# Tuning a nanobody against a RelE/ParE family toxin

The target is a type II toxin-antitoxin system toxin of the RelE/ParE family, from Bacteroidota. The site is largely helical, combining hydrophobic target residues (L17, L18, I21, L33, F37) with charged ones (K14, E25, E30, E41).

Target sequence: MKSGFNIIWSDEAKNNLLCIIDYFETNWNEKGLRNFFEKFEKTLQLISQNPQIFRLTNKRKNVRKCVFSKQTSIYYKFENNKVYLITLFDNRQNPKRLKILKVK

The starting binder is a 120-residue nanobody: QVQLQESGGGLVQAGGSLRLSCAASGRTFSVGNMAWFRQTPGKEREFVAAIGRRKGLMLYADSVKGRLTISRGNAKNTVSLQMNVLKPDDTAVYYCAATAKDDGDYRVYWGQGTQVTVSS

The predicted pose of the binder on its target:
């Protein structure tokens, strides 16, 4: 029955994903979006099944960092059989997109 | 200044179908991508599907691929989610989301949600 930790999305992580999708759409990069998301889903499965696999970050207590690509990192923590996605940091558009994500 | 309103939720037997709709109103000419998230009991919201404005690029979570279909209306201010072969695990509140440009900055807007309940 139990095959991994439940993934819990923060509001910030949900907004980050929407902005990443918008970045690819705006740049007419369908292949890039599909490749990004395919790898992203596989990475979430890996974290769900083995949440200790990536190293703790020094910046926040109990927060781990997955370097997903040269451009994107996934920050998360886990406890009580749950993985909490804190943020999806993408350095290509992240400063402007994060500034835009002031609304819920 | 975009408002989103979901509709089409309800109770359905396992194996059945529902079609959800979401309409954007207000300053809708700048609405970009539109998406669906869902929140199952005991969990936070999870991504379901998204559709872009320009080319209509579609993206689906693996858990719903082949069963759910996102589509966008001709005026691009509506999005629908056709839900087929529904399972009890699909029981959730479904939320519509949209990006929109507001004075040069993009914002993300969320609807209030519509309940989908799939009975066994």
């Amino acid at each position: 029955m139990k095959s991994g930790f439940n993934i819990i999305w923060s509001d910030e992580a949900k907004n980050n994903l929407l902005c990443i999708i918008d970045y690819f759409e705006t740049n007419w990069n369908e292949k890039g979006l599909r490749n990004f998301f395919e790898k992203f889903e596989k990475t979430l499965q890996l974290i769900s099944q083995n949440p200790q696999i990536f190293r703790l970050t020094n910046k926040r207590k109990n927060v781990r960092k997955c370097v997903f690509s040269k451009q994107t990192s996934i920050y998360y923590k886990f406890e009580n059989n749950k993985v909490y996605l804190i943020t999806l940091f993408d350095n290509r558009q992240n400063p402007k997109r994060l500034k835009i994500l002031k609304v819920k | 200044q975009v408002q989103l309103q979901e509709s089409g939720g309800g109770l359905v037997q396992a194996g059945g179908s529902l079609r959800l709709s979401c309409a954007a109103s207000g300053r809708t000419f700048s609405v970009g991508n539109m998406a669906w998230f869902r929140q199952t009991p005991g969990k936070e919201r999870e991504f379901v599907a998204a559709i872009g404005r320009r080319k209509g690029l579609m993206l689906y979570a693996d858990s719903v691929k082949g069963r759910l279909t996102i589509s966008r209306g001709n005026a691009k201010n509506t999005v629908s989610l056709q839900m087929n072969v529904l399972k009890p695990d699909d029981t959730a509140v479904y939320y519509c989301a949209a990006t929109a440009k507001d004075d040069g900055d993009y914002r993300v807007y969320w609807g209030q949600g519509t309940q989908v309940t799939v009975s066994s």

Numbering runs sequentially along each chain, with no antibody scheme. All structures are computed, and the effect of each change is inferred from the modelled interface rather than measured.

## Trial 1: K55L, L57S, T99S

Taken together, K55L, L57S and T99S appear to favor binding in the prediction. In the binder's CDR2, L55 keeps its backbone hydrogen bond to target E25 and now also rests against that residue. Binder S57 gives up leucine's contact with target L33 but adds a second hydrogen bond to E25, while S99 in CDR3 meets target L18 as threonine did.

A small hydroxyl side chain plausibly suits the glutamate, though no single change can take the credit. All three carry forward.

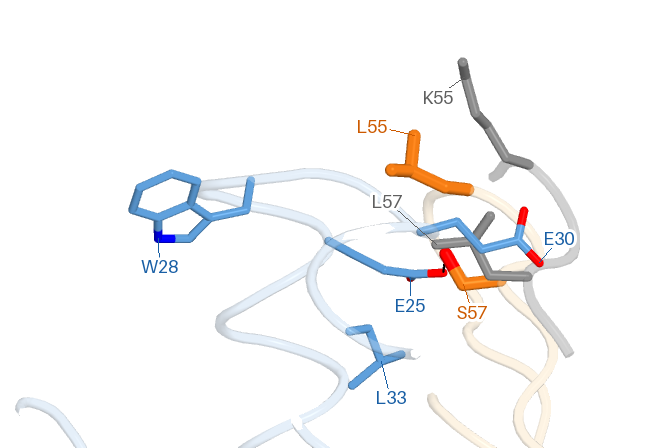
Binder changes L57S and K55L near target E25, E30 and L33, with old side chains gray, new ones orange and target residues blue. The close-ups each come from a single predicted structure, whose polar contacts are dashed; a bond that most other predictions lack is treated as absent in the text.

## Trial 2: A35L, G52H, S57I

Once A35L, G52H and S57I are introduced, the predicted interaction weakens sharply. No reliable pose emerges, so there are no new contacts to read. Binder A35 only grazed target L18, and binder G52 grazed target I21 and E25, so larger residues may not fit. Isoleucine also lacks the hydroxyl that binder S57 offered E25. The changes are dropped.

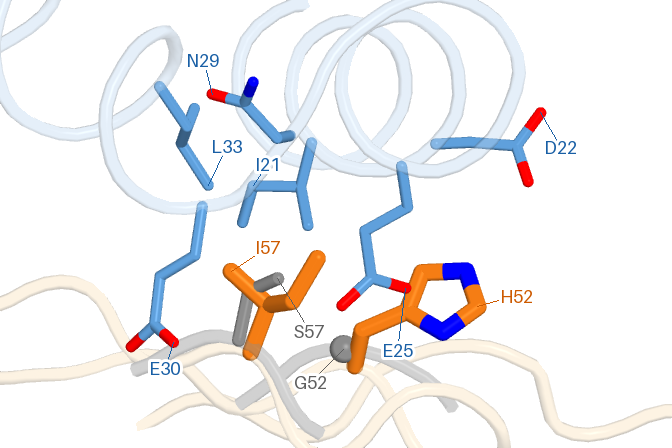
Binder changes S57I and G52H, with target I21, E25, E30 and L33.

## Trial 3: G52K

With G52K, the nanobody is predicted to become a much weaker binder. A lysine near target E25 might look like a ready-made salt bridge, but the model cannot place the complex with confidence. The glycine's slight contact with target I21 and E25 probably reflects a tight space with no room for a side chain. Glycine stays.

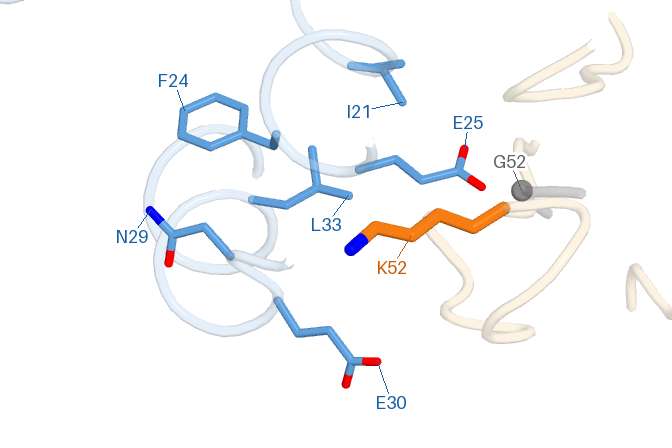
Binder change G52K, with target I21, F24, E25 and L33.

## Trial 4: G32R, N33A, G104S

For the G32R, N33A and G104S variant, the predicted affinity improves. In CDR1, binder G32 had no stable contact, whereas R32 forms a salt bridge with target D22. Binder A33 loses asparagine's hydrogen bond to the backbone of target L18, but its methyl group sits against both L18 and I21. Binder position 104 stays clear of the target.

Charge pairing and a better hydrophobic match are both reasonable explanations, and this trial cannot separate them. All three changes are kept.

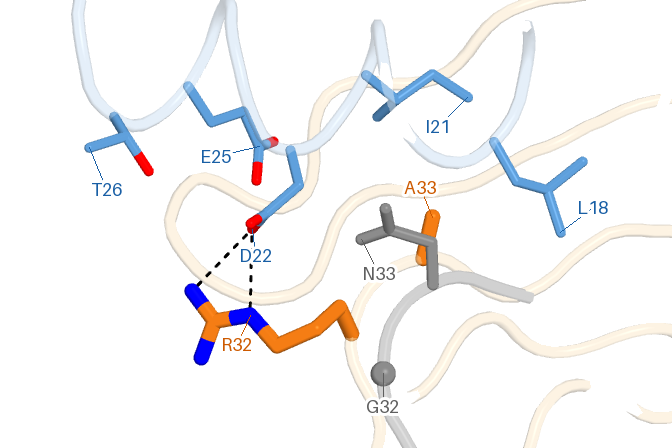
Binder changes N33A and G32R, with target L18, I21 and D22.

## Trial 5: R32F, G52K, Y106F

As a set, R32F, G52K and Y106F appear to strongly disfavor predicted binding. No dependable pose is found. The phenylalanines can supply neither the salt bridge from binder R32 nor the hydrogen bond from binder Y106, both to target D22. However, G52K was enough to lose the pose by itself, so we learn little about the other two. None is kept.

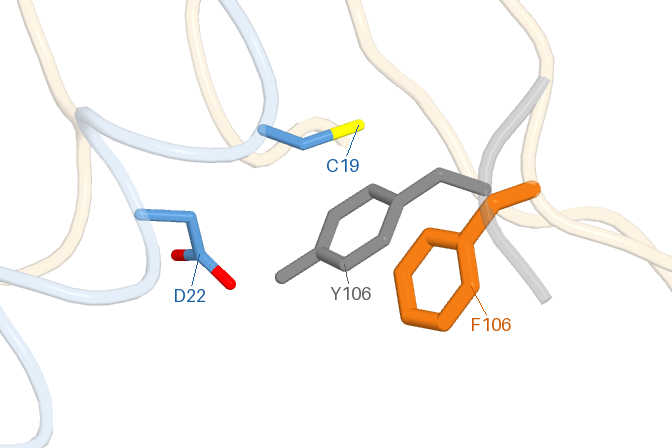
Binder change Y106F, with target C19 and D22.

## Trial 6: L55E, A97W, V108N

Once L55E, A97W and V108N are in place, the modelled interaction becomes far weaker. The nanobody adopts a different pose. Its W97 presses on target L18, which alanine only brushed, but its E55 loses hold of target E25. Binder N108 leaves valine's spot on target N15 and L18 and just reaches target K99.

Repulsion between glutamates, tryptophan's bulk or the loss of a nonpolar contact could each contribute. The set is discarded.

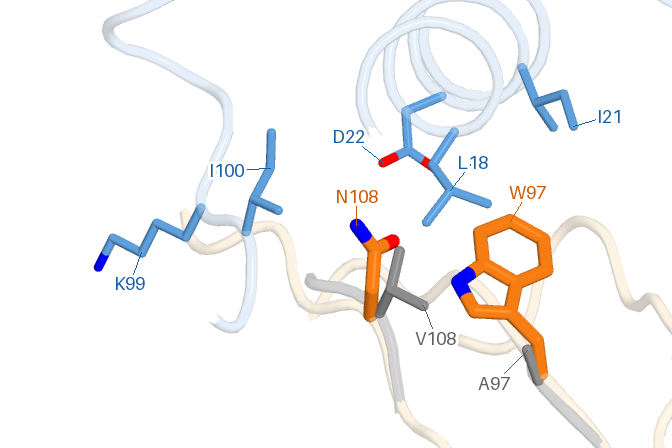
Binder changes V108N and A97W, with target L18, I21 and K99.

## Trial 7: V108P

With V108P, the design is expected to be a tighter binder. The CDR3 proline keeps valine's contact with target N15 but lets go of L18, and binder S99 and the backbone of binder Y106 both gain hydrogen bonds to N15. Proline restricts the backbone, so it may hold the loop in a shape that suits this helix. It joins the best design so far.

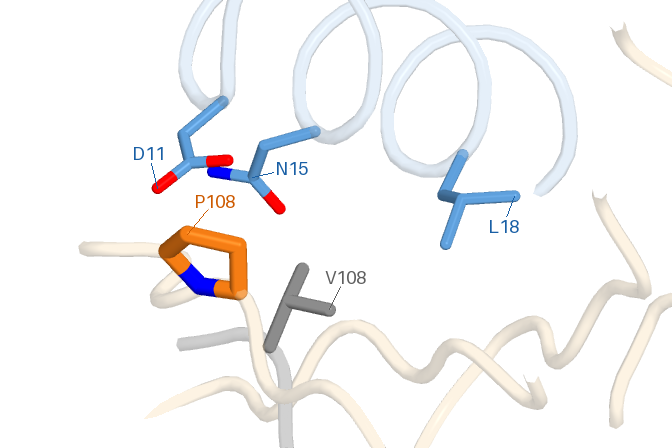
Binder change V108P, with target D11, N15 and L18.

## Trial 8: K101R

For the K101R variant, the computed affinity holds about steady. The binder's CDR3 lysine only skims target D22, and arginine finds no lasting partner. The swap preserves charge at the edge of the interface, which probably explains the small effect. Lysine is retained.

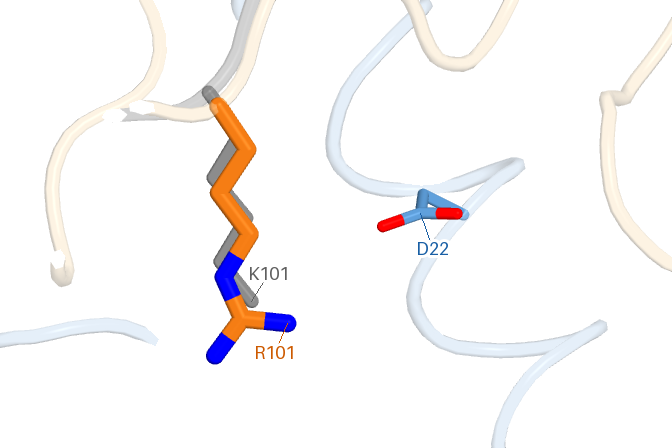
Binder change K101R, with target D22.

## Trial 9: D105E

Taken on its own, D105E appears roughly binding-neutral in the model. Neither acid at this binder CDR3 position engages the target consistently, so the extra methylene has little to act on. The change is not adopted.

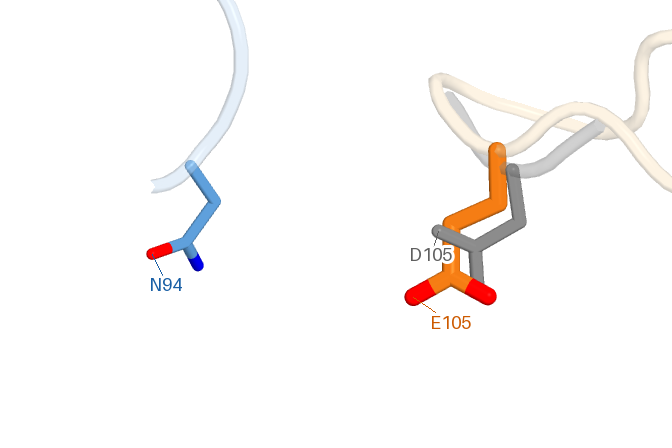
Binder change D105E, with target N94.

## Trial 10: G52A, M58K, D105E

Once G52A, M58K and D105E are combined, the predicted interaction weakens greatly. Binder A52 now presses against target E25 and the pose shifts. Binder G56 and S57 lose their backbone hydrogen bonds to E25, and binder F47 parts from target F37. Binder position 58 trades a faint contact with target R34 for one with F37, while 105 remains unengaged.

Crowding at 52 is the natural suspect, although it is not isolated here. All three are left behind.

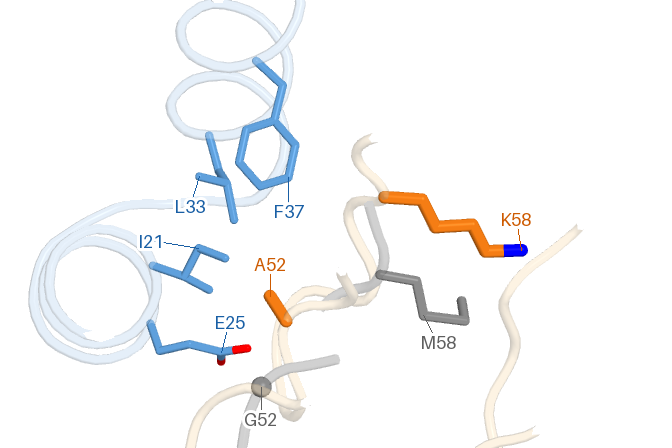
Binder changes G52A and M58K, with target I21, E25, L33 and F37.

## Trial 11: G52A, L55F, S57I

With G52A, L55F and S57I, the nanobody is modelled as a far weaker binder. Its A52 again meets target E25 in a shifted pose. Binder F55 spreads onto target N29 and L33, and binder I57 reaches L33, R34 and F37, but the serine's hydrogen bonds to target E25 and E30 are gone. So is the bond from binder G56 to E25.

The added hydrophobic contact apparently fails to repay these losses, and the best design so far stands.

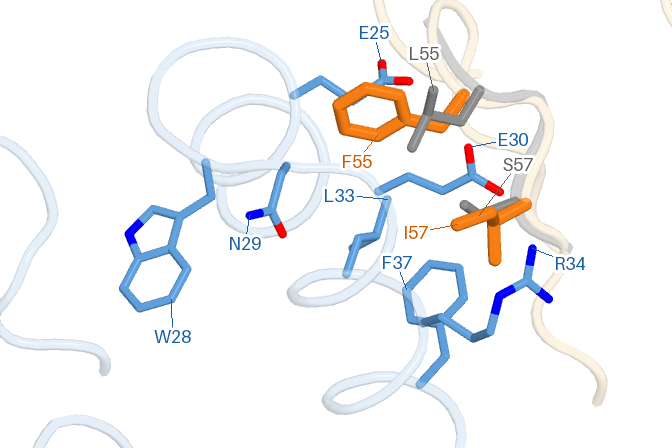
Binder changes L55F and S57I, with target E25, E30, L33 and F37.

## Trial 12: G52A

For the G52A variant, the predicted affinity declines. One methyl group against target E25 is enough to shift the pose, separating binder A33 from target L18, binder F47 from target F37, and binder G56 from E25.

This supports a tight fit at 52. The decline is smaller than in trials 10 and 11, so the accompanying changes probably added to those losses. Glycine remains.

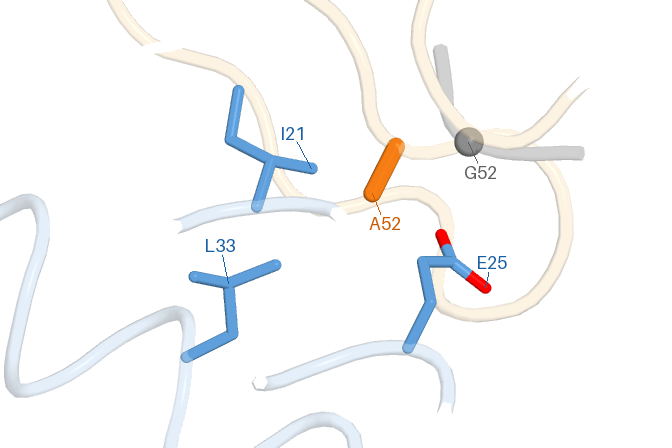
Binder change G52A, with target I21, E25 and L33.

## Trial 13: M58K

By itself, M58K appears to leave predicted binding about the same. The binder's methionine hardly reaches target R34, and lysine only brushes E30 and R34, so this CDR2 side chain seems peripheral. Why two individually neutral changes deepened the loss in trial 10 is unclear from the contacts. Methionine stays.

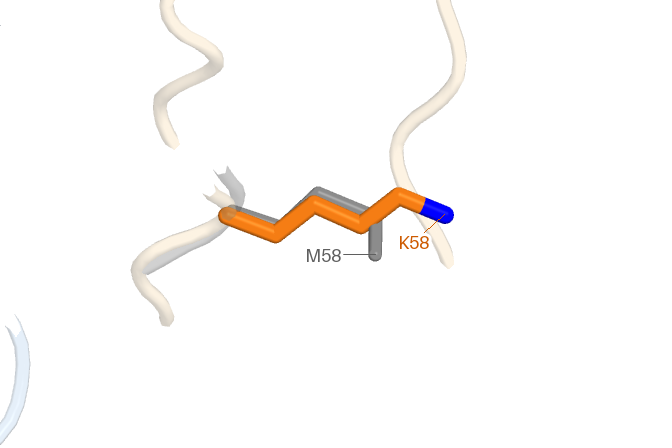
Binder change M58K, with no target residue close enough to be drawn.

## Trial 14: Y106A

Once Y106A is introduced, the computed interaction strengthens. The binder's tyrosine lay against target C19 and D22 and hydrogen-bonded to D22 and, through its backbone, N15. Alanine merely grazes target D11, E12 and N15. Binder S99 also loses its bond to N15.

In exchange, binder R107 and P108 settle onto target D11, and binder R45 no longer sits close to the like-charged target K14. Removing the ring may let CDR3 seat more comfortably, even at the cost of hydrogen bonds. Y106A carries forward.

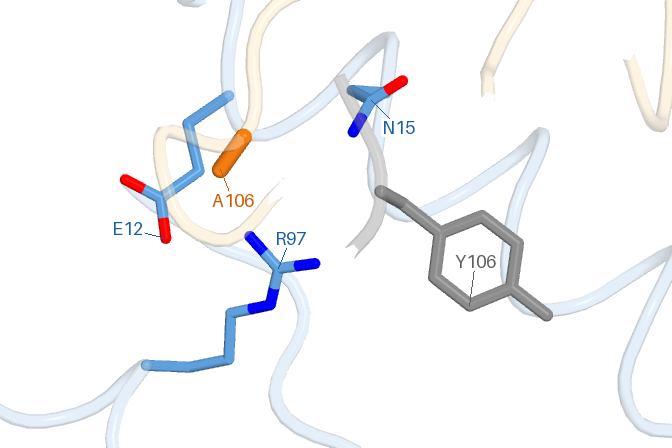
Binder change Y106A, with target E12, N15 and R97.

## Trial 15: M58K, K101R, A106F

With M58K, K101R and A106F, the design is predicted to become a weaker binder. Its F106 returns to target N15 and C19, its R107 and P108 leave target D11, and its R45 approaches target K14 again. Binder K58 loses the backbone hydrogen bond that methionine had by now formed with target R34. Binder R101 just touches target D22, with which binder R32 regains a salt bridge.

M58K and K101R were each neutral on the earlier design, making the ring the likeliest cause. Nothing is kept.

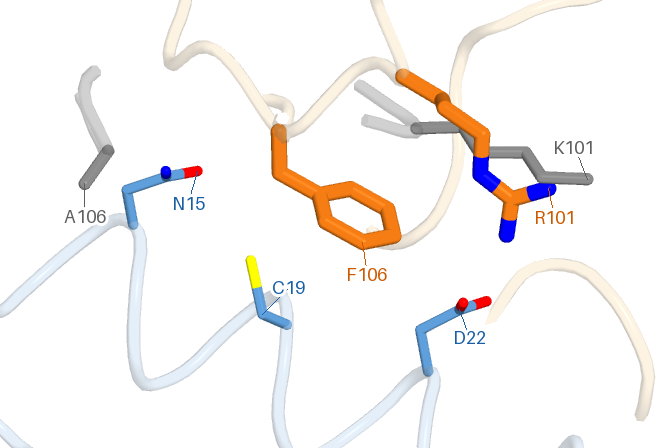
Binder changes A106F and K101R, with target N15, C19 and D22.

## Trial 16: G52A, K101R, A106F

For the G52A, K101R and A106F variant, the expected affinity drops. Binder R101 and R32 both form salt bridges with target D22, and binder F106 lies on target L18 and C19. But binder A52 pushes on target E25, the pose shifts, and the same three contacts disappear as with G52A alone. The salt bridges do not appear to compensate, and the changes are dropped.

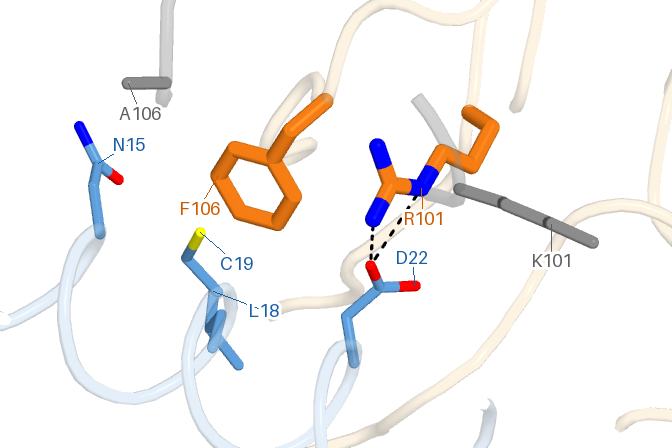
Binder changes A106F and K101R, with target N15, L18, C19 and D22.

## Trial 17: K101R

Taken alone, now alongside A106, K101R again appears binding-neutral in the prediction. Neither lysine nor arginine at this binder position holds a target contact. That suggests the other changes drove the losses in trials 15 and 16. Lysine stays.

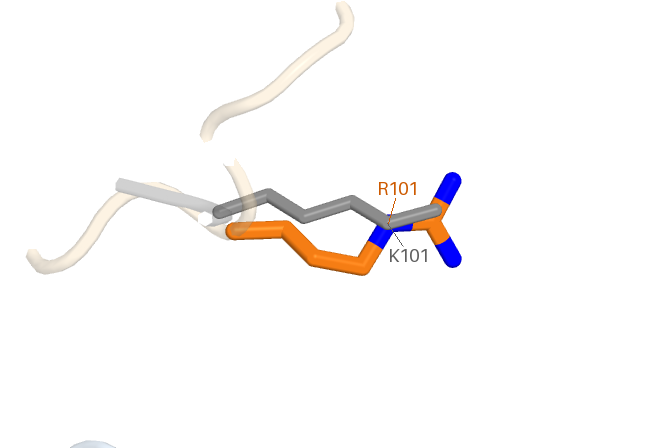
Binder change K101R, with no target residue close enough to be drawn.

## The final design and what the target wants

The best design overall comes from trial 14 and carries G32R, N33A, K55L, L57S, T99S, G104S, Y106A and V108P. Its predicted binding is far better than the starting design's, although the modelled interface is only moderately confident.

Final sequence: QVQLQESGGGLVQAGGSLRLSCAASGRTFSVRAMAWFRQTPGKEREFVAAIGRRLGSMLYADSVKGRLTISRGNAKNTVSLQMNVLKPDDTAVYYCAASAKDDSDARPYWGQGTQVTVSS

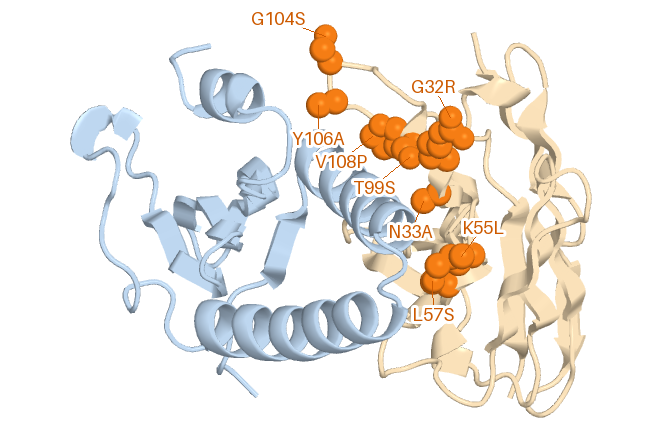
The whole final complex, with the target pale blue, the binder pale orange and side chains that differ from the start as orange spheres.

The predictions favor a CDR2 that wraps target E25 in backbone hydrogen bonds from binder residues 53 to 57. Glycine at binder position 52 is the clearest requirement. Leucine at 55 and serine at 57 suit this arrangement, though neither was tested alone.

The target's hydrophobic patch of L17, L18, I21, L33 and F37 is covered by the binder's small A33 and nonpolar F47 and L59, with S99 beside L18. Binder R32 rests on target D22, although its salt bridge comes and goes. Binder F37 and W110, both in the framework, cover target K14. In CDR3, the models prefer proline at 108 and alanine at 106, with R107 and P108 against target D11.

The predictions argue against any side chain at binder position 52 and probably against an aromatic ring at 106, while conservative swaps at 101 and 105 offer little. Above all, they disfavor gaining new contacts at the price of displacing the loop around target E25.